# A minibinder against an eL20 domain protein

A tyrosine on a β-strand lies at the heart of this binding site, flanked by an exposed strand edge and the end of a helix. The target is a large ribosomal subunit protein eL20 domain-containing protein from a marine sediment metagenome, and its partner is a 91-residue minibinder. All structures and binding effects described here are computed predictions rather than measurements.

Target sequence: MSEVKIFRISGFYTRNRIKYLFRKDVRAIKEEDALEKVLTLITSTGLLRRQIKIEKIDIIKPKETSDMVLREISTTK

Starting binder: GEEEELEEDEDEMIEIPEELNDFLMDTLLSMKLSVEEKGVKSEEEAQEIMNAGIRALVEFIEENGYQHLQKPVVLFIRDFFSDYVKDYIES

Structure prediction before any mutation:
Amino acid sequence: MSEVKIFRISGFYTRNRIKYLFRKDVRAIKEEDALEKVLTLITSTGLLRRQIKIEKIDIIKPKETSDMVLREISTTK
Amino acid sequence: GEEEELEEDEDEMIEIPEELNDFLMDTLLSMKLSVEEKGVKSEEEAQEIMNAGIRALVEFIEENGYQHLQKPVVLFIRDFFSDYVKDYIES
Repeated sequence: MSEVKIFRISGFYTRNRIKYLFRKDVRAIKEEDALEKVLTLITSTGLLRRQIKIEKIDIIKPKETSDMVLREISTTK
Repeated sequence: GEEEELEEDEDEMIEIPEELNDFLMDTLLSMKLSVEEKGVKSEEEAQEIMNAGIRALVEFIEENGYQHLQKPVVLFIRDFFSDYVKDYIES
């Protein structure tokens, strides 16, 4: 029985010698699924996956996220 | 042949913080969705969408104290959106 977790995925992409940092909190059961969600979100802007570097993946508690939607959903009984 | 300076890129790169980049990405996505919903046929038709996105971005920048990063971020969204629109029209 798998639980939905909140993954905090941090990294950056580089364009024209500027580093664009990102930190995304996403709901997923597995780390692979969470990573796919974040990569899909970033590439939907037009960036290529090879331009994206992932630096850190953490599992966080709902109270640690600043995303109010994720916080409400994850704490709902 | 001359080589570009590769080594110093890692030490002196301008960084766009997560908060600003998050807003930048959300704004760009909204602009792309607006192009698709409207069925933009020319770069001129996309101008209103780009202006609105840039205005929102500048307002966010000013509210949150990111004025020192305004130039690279505005150039990014302008260039990225223009390329997207050209590709969208040609498809």

Initially, the binder's strand pairs with target Lys19 and Leu21. Its first helix runs from the central target residue, Tyr13, toward target Thr45, while its third helix sets two phenylalanines against target Arg15. Each mutant is made from, and compared with, the baseline, meaning the best design so far.

## The loops around the binder's strand

If proline 17 is changed to leucine, the binder is predicted to bind far less strongly. Binder Pro17 only grazes target Leu21, yet the mutant cannot be placed reliably. Proline's rigidity may help orient the strand relative to the first helix.

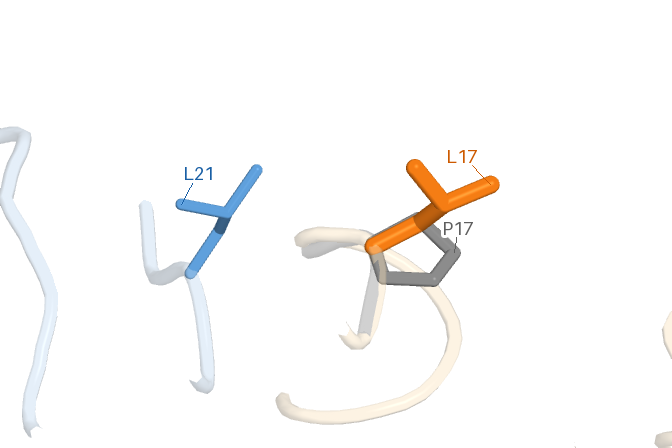
Proline 17 to leucine beside target Leu21, with the old side chain in gray, the new one in orange and the target in blue. In every panel, a dashed line is a polar contact in that particular model; a bond that most other predictions lack is treated as absent in the text.

Changing glutamate 8 to asparagine registers as possibly neutral for predicted affinity. Neither loop residue makes a lasting target contact, and the baseline is kept.

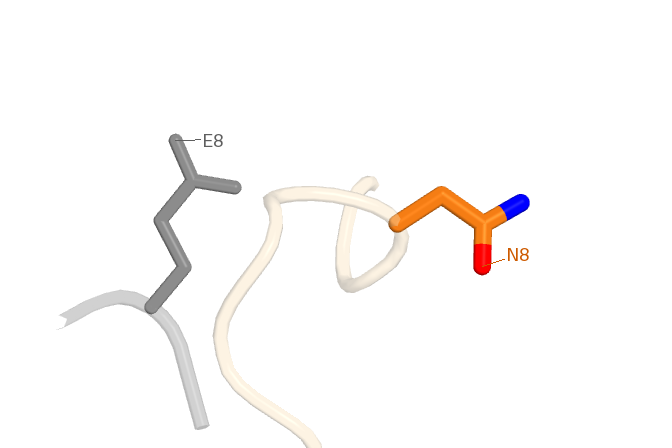
Glutamate 8 to asparagine, with the old binder overlaid on the new pose and no target residue near enough to draw.

## The helical face

Changing leucine 29 to threonine and phenylalanine 80 to glutamate seems to diminish predicted affinity. Binder Leu29 has little contact to lose, but Phe80 lies against target Arg15, Thr45, Gly46 and Leu47. Glutamate keeps only the arginine, and their new salt bridge probably cannot repay the lost packing. Both changes are discarded.

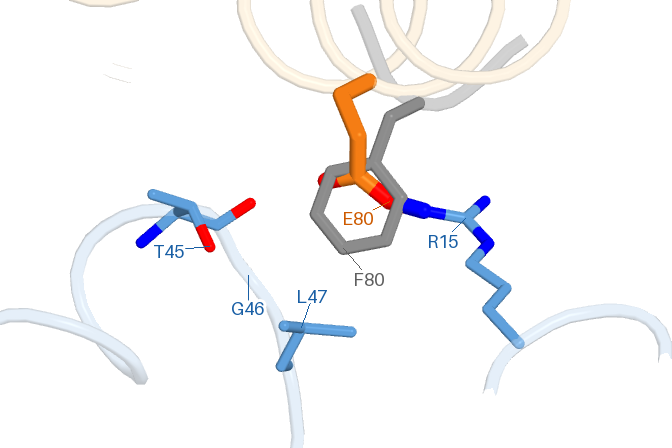
Phenylalanine 80 to glutamate among target Arg15, Thr45, Gly46 and Leu47.

If leucine 24 is changed to histidine and leucine 28 to methionine, the binder is expected to bind more strongly. Binder His24 largely gives up leucine's contact with target Tyr20, while Met28 stays on target Thr45. Elsewhere, binder Leu29 reaches target Leu41, binder Phe76 reaches target Leu47, and binder Asp79 forms a salt bridge with target Arg15, although some other packing is lost. The helices may settle more favorably, but neither change can be credited alone. Both enter the baseline.

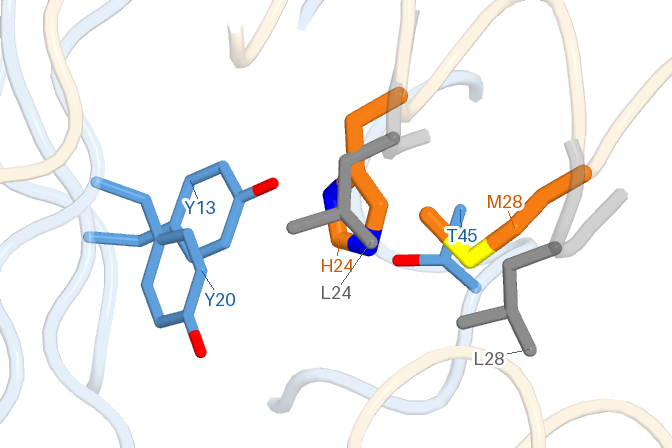
Leucine 24 to histidine and leucine 28 to methionine, with target Tyr13, Tyr20 and Thr45.

Changing asparagine 21 to aspartate and methionine 28 back to leucine raises a flag for a large predicted loss of affinity. Binder Asp21 still hydrogen bonds to target Tyr13, but lacks the amide that donates to the backbone of target Leu21. Burying a charge here may be costly, although the reversion could contribute too.

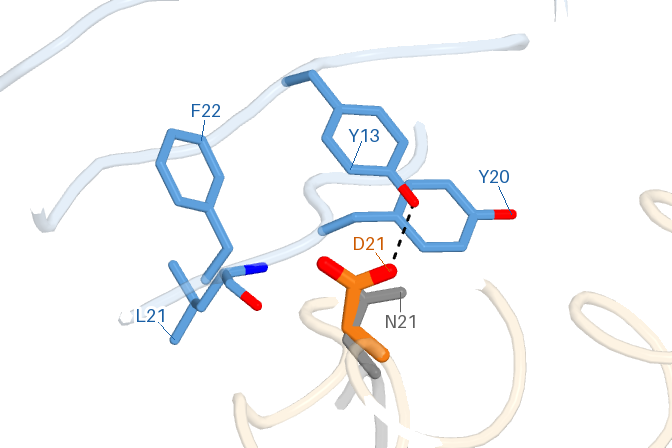
Asparagine 21 to aspartate among target Tyr13, Tyr20, Leu21 and Phe22.

## The strand edge

Changing glutamate 15 to proline and isoleucine 16 to leucine appears to reduce modelled affinity sharply. The binder loses both the salt bridge from position 15 and the backbone hydrogen bond from position 16 to target Lys19, and its strand shifts register. Proline generally suits β-strands poorly, making it a plausible but unisolated cause.

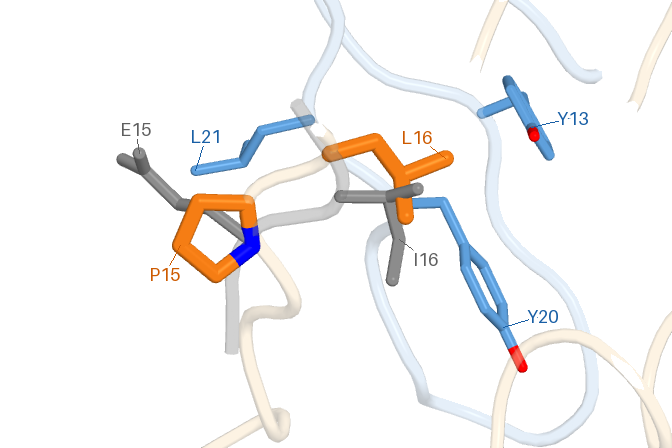
Glutamate 15 to proline and isoleucine 16 to leucine near target Tyr13, Tyr20 and Leu21, with the old binder overlaid on the new pose.

## The surface around target Tyr13

With phenylalanine 76 changed to leucine, the binder is predicted to bind less strongly. Leucine retains contact with target Arg15 and Tyr20 but not with Tyr13 or Leu47, suggesting that the broad ring is needed to span this patch.

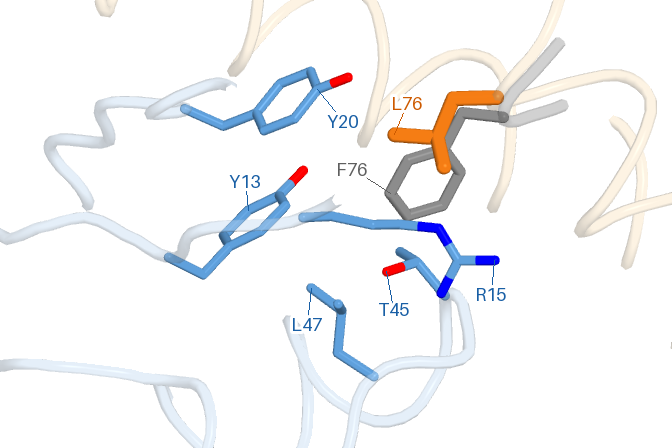
Phenylalanine 76 to leucine among target Tyr13, Arg15, Tyr20, Thr45 and Leu47.

Changing asparagine 21 to isoleucine and phenylalanine 76 to alanine signals a large loss of computed affinity. No dependable binding arrangement emerges, so new contacts cannot be read. Alanine probably leaves a gap where the ring sits in the baseline, though isoleucine's share in the loss is unknown.

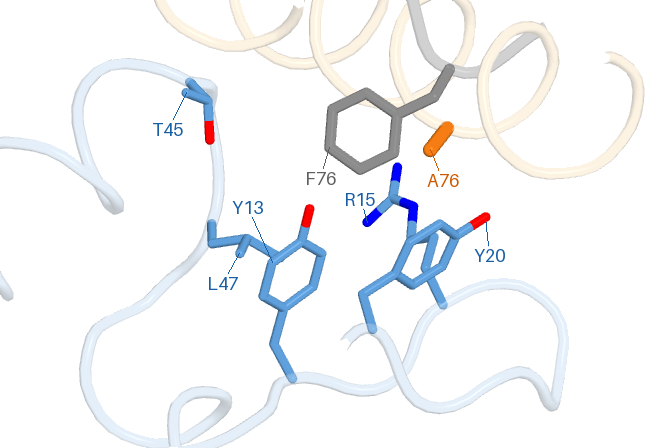
Phenylalanine 76 to alanine, with target Tyr13, Arg15, Tyr20, Thr45 and Leu47.

Changing asparagine 21 to phenylalanine seems to enhance predicted affinity. Hydrogen bonds to target Tyr13 and Leu21 give way to packing against target Tyr13, Phe22, Lys24, Leu41 and Ile42. This largely nonpolar pocket apparently rewards an aromatic ring more than a small polar group. The pose also shifts, pairing the backbone of binder Glu12 with target Arg17 and Lys19, and that of binder Ile14 with target Leu21. This mutant becomes the baseline.

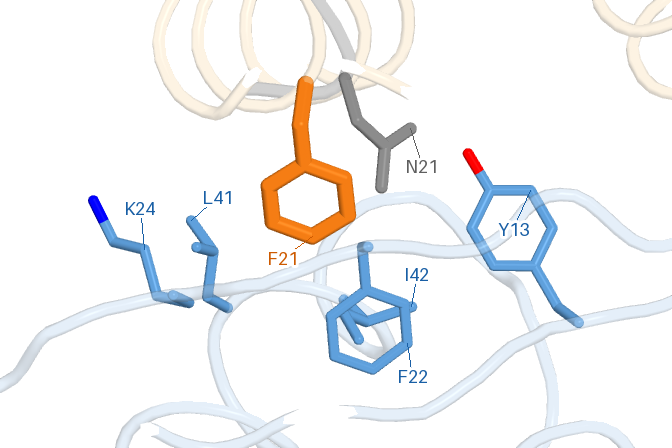
Asparagine 21 to phenylalanine among target Tyr13, Phe22, Lys24, Leu41 and Ile42, with the old binder overlaid on the new pose.

## The target's turn and the rim of the site

If glutamate 12 is changed to glycine and leucine 75 to arginine, weaker binding is expected. Binder Gly12 loses the backbone pairing with target Arg17 and Lys19, and the strand slips toward its earlier register. Binder Arg75 also forfeits leucine's faint contacts with target Asn16 and Ile18. Glycine's flexibility may loosen the strand here, but either change could be responsible.

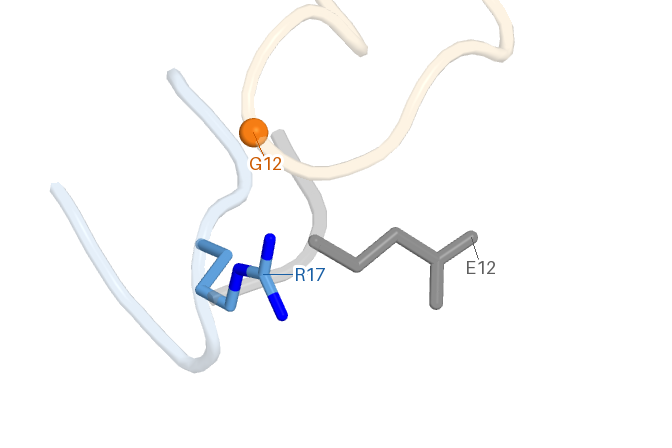
Glutamate 12 to glycine near target Arg17, with the old binder overlaid on the new pose.

Changing aspartate 11 to asparagine registers as making little difference to predicted affinity. The loop residue's contacts with target Arg17 and Lys19 disappear, which suggests that they contribute little. The baseline keeps aspartate.

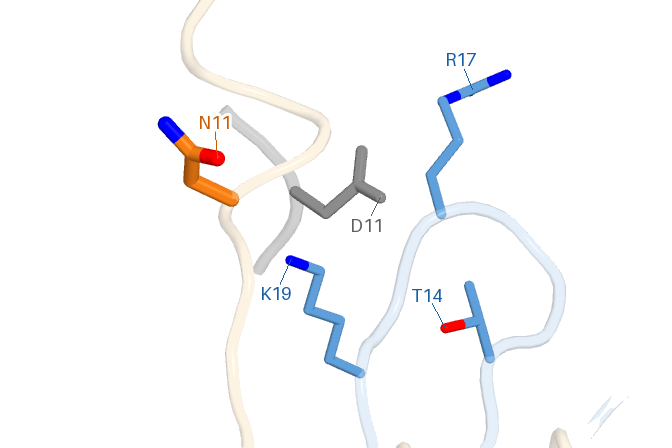
Aspartate 11 to asparagine near target Thr14, Arg17 and Lys19.

Changing glutamate 12 to glycine and lysine 32 to arginine appears to diminish computed affinity greatly. In the baseline, binder Glu12 pairs with the target's strand edge, while binder Lys32 meets target Ser44 and Thr45. The mutant has no reliable placement, so its contacts cannot explain the loss.

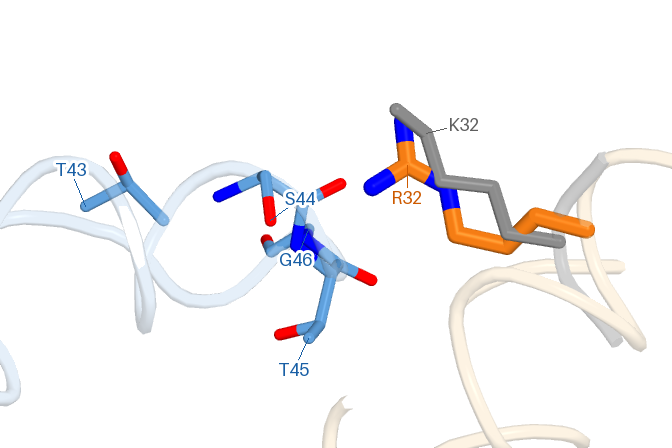
Lysine 32 to arginine near target Thr43, Ser44, Thr45 and Gly46, with the mutant overlaid on the earlier pose.

If isoleucine 16 is changed to leucine and aspartate 79 to serine, the binder is predicted to bind more strongly. Binder Leu16 keeps its packing against target Tyr20 and its backbone bond to target Leu21. Binder Ser79 exchanges a salt bridge with target Arg15 for hydrogen bonds to both that arginine and target Asn16. A small hydroxyl-bearing side chain may fit this turn better, though the two effects are not separated. Both changes are carried forward.

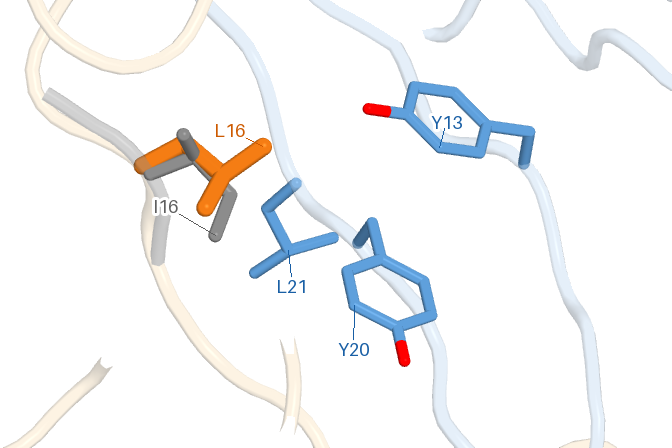
Isoleucine 16 to leucine beside target Tyr13, Tyr20 and Leu21.

Changing aspartate 9 to glutamate and aspartate 11 to glutamine comes up as possibly neutral for modelled affinity. Binder Glu9 gains a salt bridge with target Arg17, and binder Gln11 stays against target Arg17 and Lys19. An ion pair on a loop may add little in competition with water. Neither change is kept.

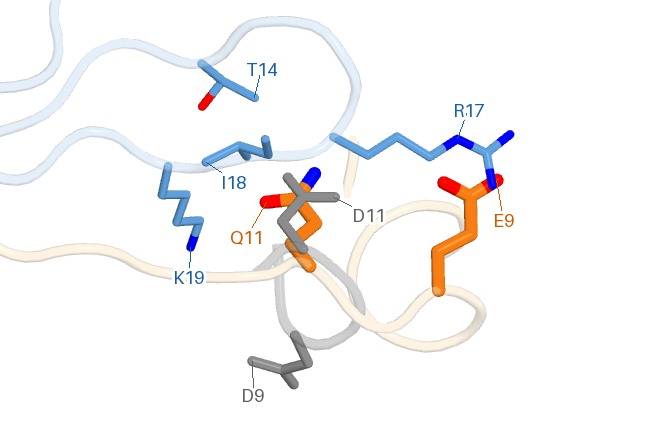
Aspartate 9 to glutamate and aspartate 11 to glutamine, with target Thr14, Arg17, Ile18 and Lys19.

## The region of target Arg15 and Thr45

Changing lysine 32 to arginine and phenylalanine 80 to tryptophan seems to lower predicted affinity. Binder Arg32 trades packing against target Thr45 for a hydrogen bond to the backbone of target Ser44. Binder Trp80 keeps target Arg15 but loses target Thr45, Gly46 and Leu47, perhaps because the larger ring does not fit there.

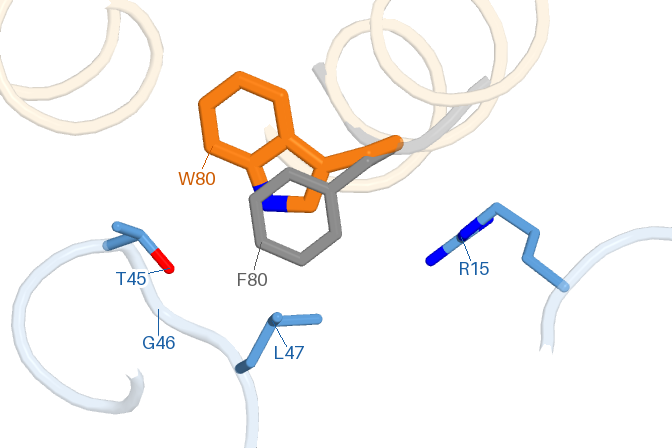
Phenylalanine 80 to tryptophan among target Arg15, Thr45, Gly46 and Leu47.

If the present baseline receives glutamate 12 to glycine and lysine 32 to arginine, it is expected to bind about as strongly. Binder Gly12 keeps a backbone bond to target Lys19, and binder Arg32 bonds to the backbone of target Ser44. The same pair is very damaging before binder Leu16 and Ser79 are introduced, so these may make the interface more tolerant. The baseline stands.

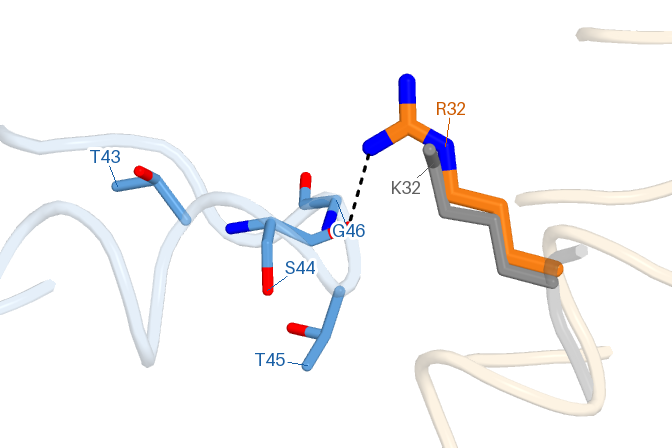
Lysine 32 to arginine beside target Thr43, Ser44, Thr45 and Gly46.

Changing glutamate 10 to isoleucine and serine 79 to phenylalanine is flagged for a predicted loss of affinity. Binder Ile10 gains packing against target Arg17 and Lys19, and its neighbors gain salt bridges. However, binder Phe79 rests on target Asn16 without serine's hydrogen bonds, and binder Phe80 loses target Arg15. These losses probably outweigh the gains in the loop.

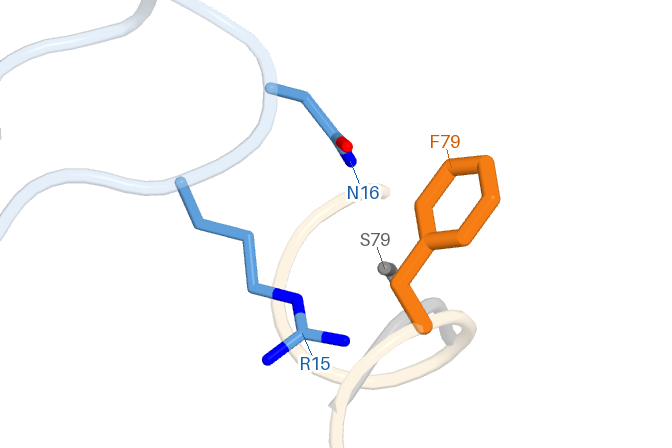
Serine 79 to phenylalanine beside target Arg15 and Asn16.

Changing lysine 32 to arginine alone seems to leave predicted affinity intact, and the change is not kept. Arginine stays against target Thr45 and adds a hydrogen bond to the backbone of target Ser44, without evident benefit. This points to tryptophan at binder position 80 as the likely cause of the loss when those two changes are combined.

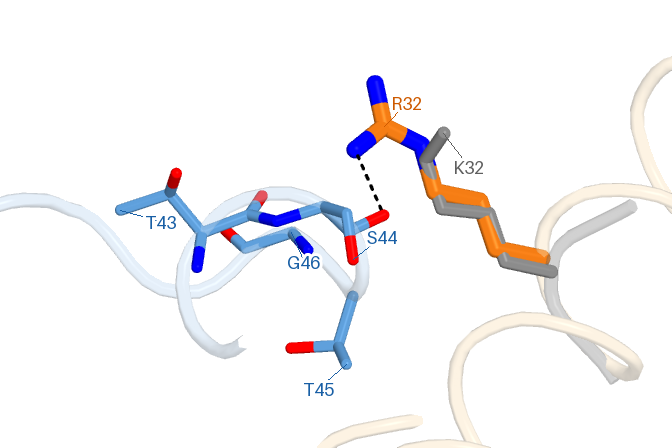
Lysine 32 to arginine, with target Thr43, Ser44, Thr45 and Gly46.

## The interface as a whole

The best design carries isoleucine 16 to leucine, asparagine 21 to phenylalanine, leucine 24 to histidine, leucine 28 to methionine and aspartate 79 to serine. It is predicted to bind far more strongly than the starting binder, and its interface is modelled with confidence.

Final binder: GEEEELEEDEDEMIELPEELFDFHMDTMLSMKLSVEEKGVKSEEEAQEIMNAGIRALVEFIEENGYQHLQKPVVLFIRSFFSDYVKDYIES

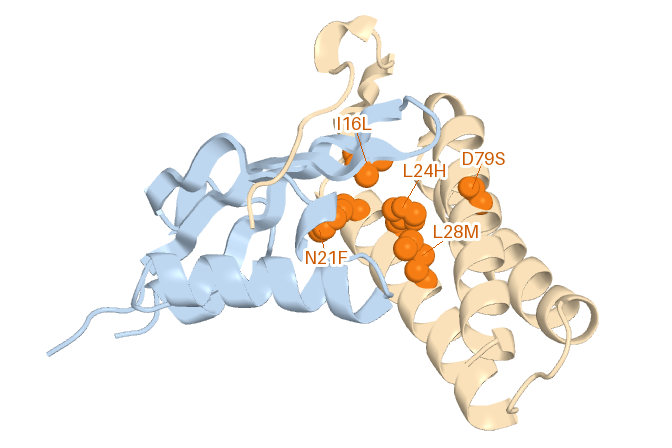
The final complex, with the target in pale blue, the binder in pale orange and side chains that differ from the start as orange spheres.

The predictions favor a binder that combines strand pairing with aromatic packing. Binder positions 12, 14 and 16 supply backbone bonds along target Arg17, Lys19 and Leu21, with aliphatic side chains at 14 and 16 covering target Tyr20. Phenylalanine is favored at binder position 21, between target Tyr13 and Ile42, and at positions 76 and 80, against target Arg15 and Leu47. Binder His24 with Met28, and Leu16 with the small hydrogen-bonding Ser79, are supported as pairs.

The changes tried at binder loop positions 8, 9 and 11 matter little, and position 32 accepts lysine or arginine. The predictions argue against replacing binder Pro17 with leucine or shrinking Phe76. On the less direct evidence of combined changes, they also disfavor proline within the binder's strand, a negative charge at 21, a bulky ring at 79, and glutamate or tryptophan at 80.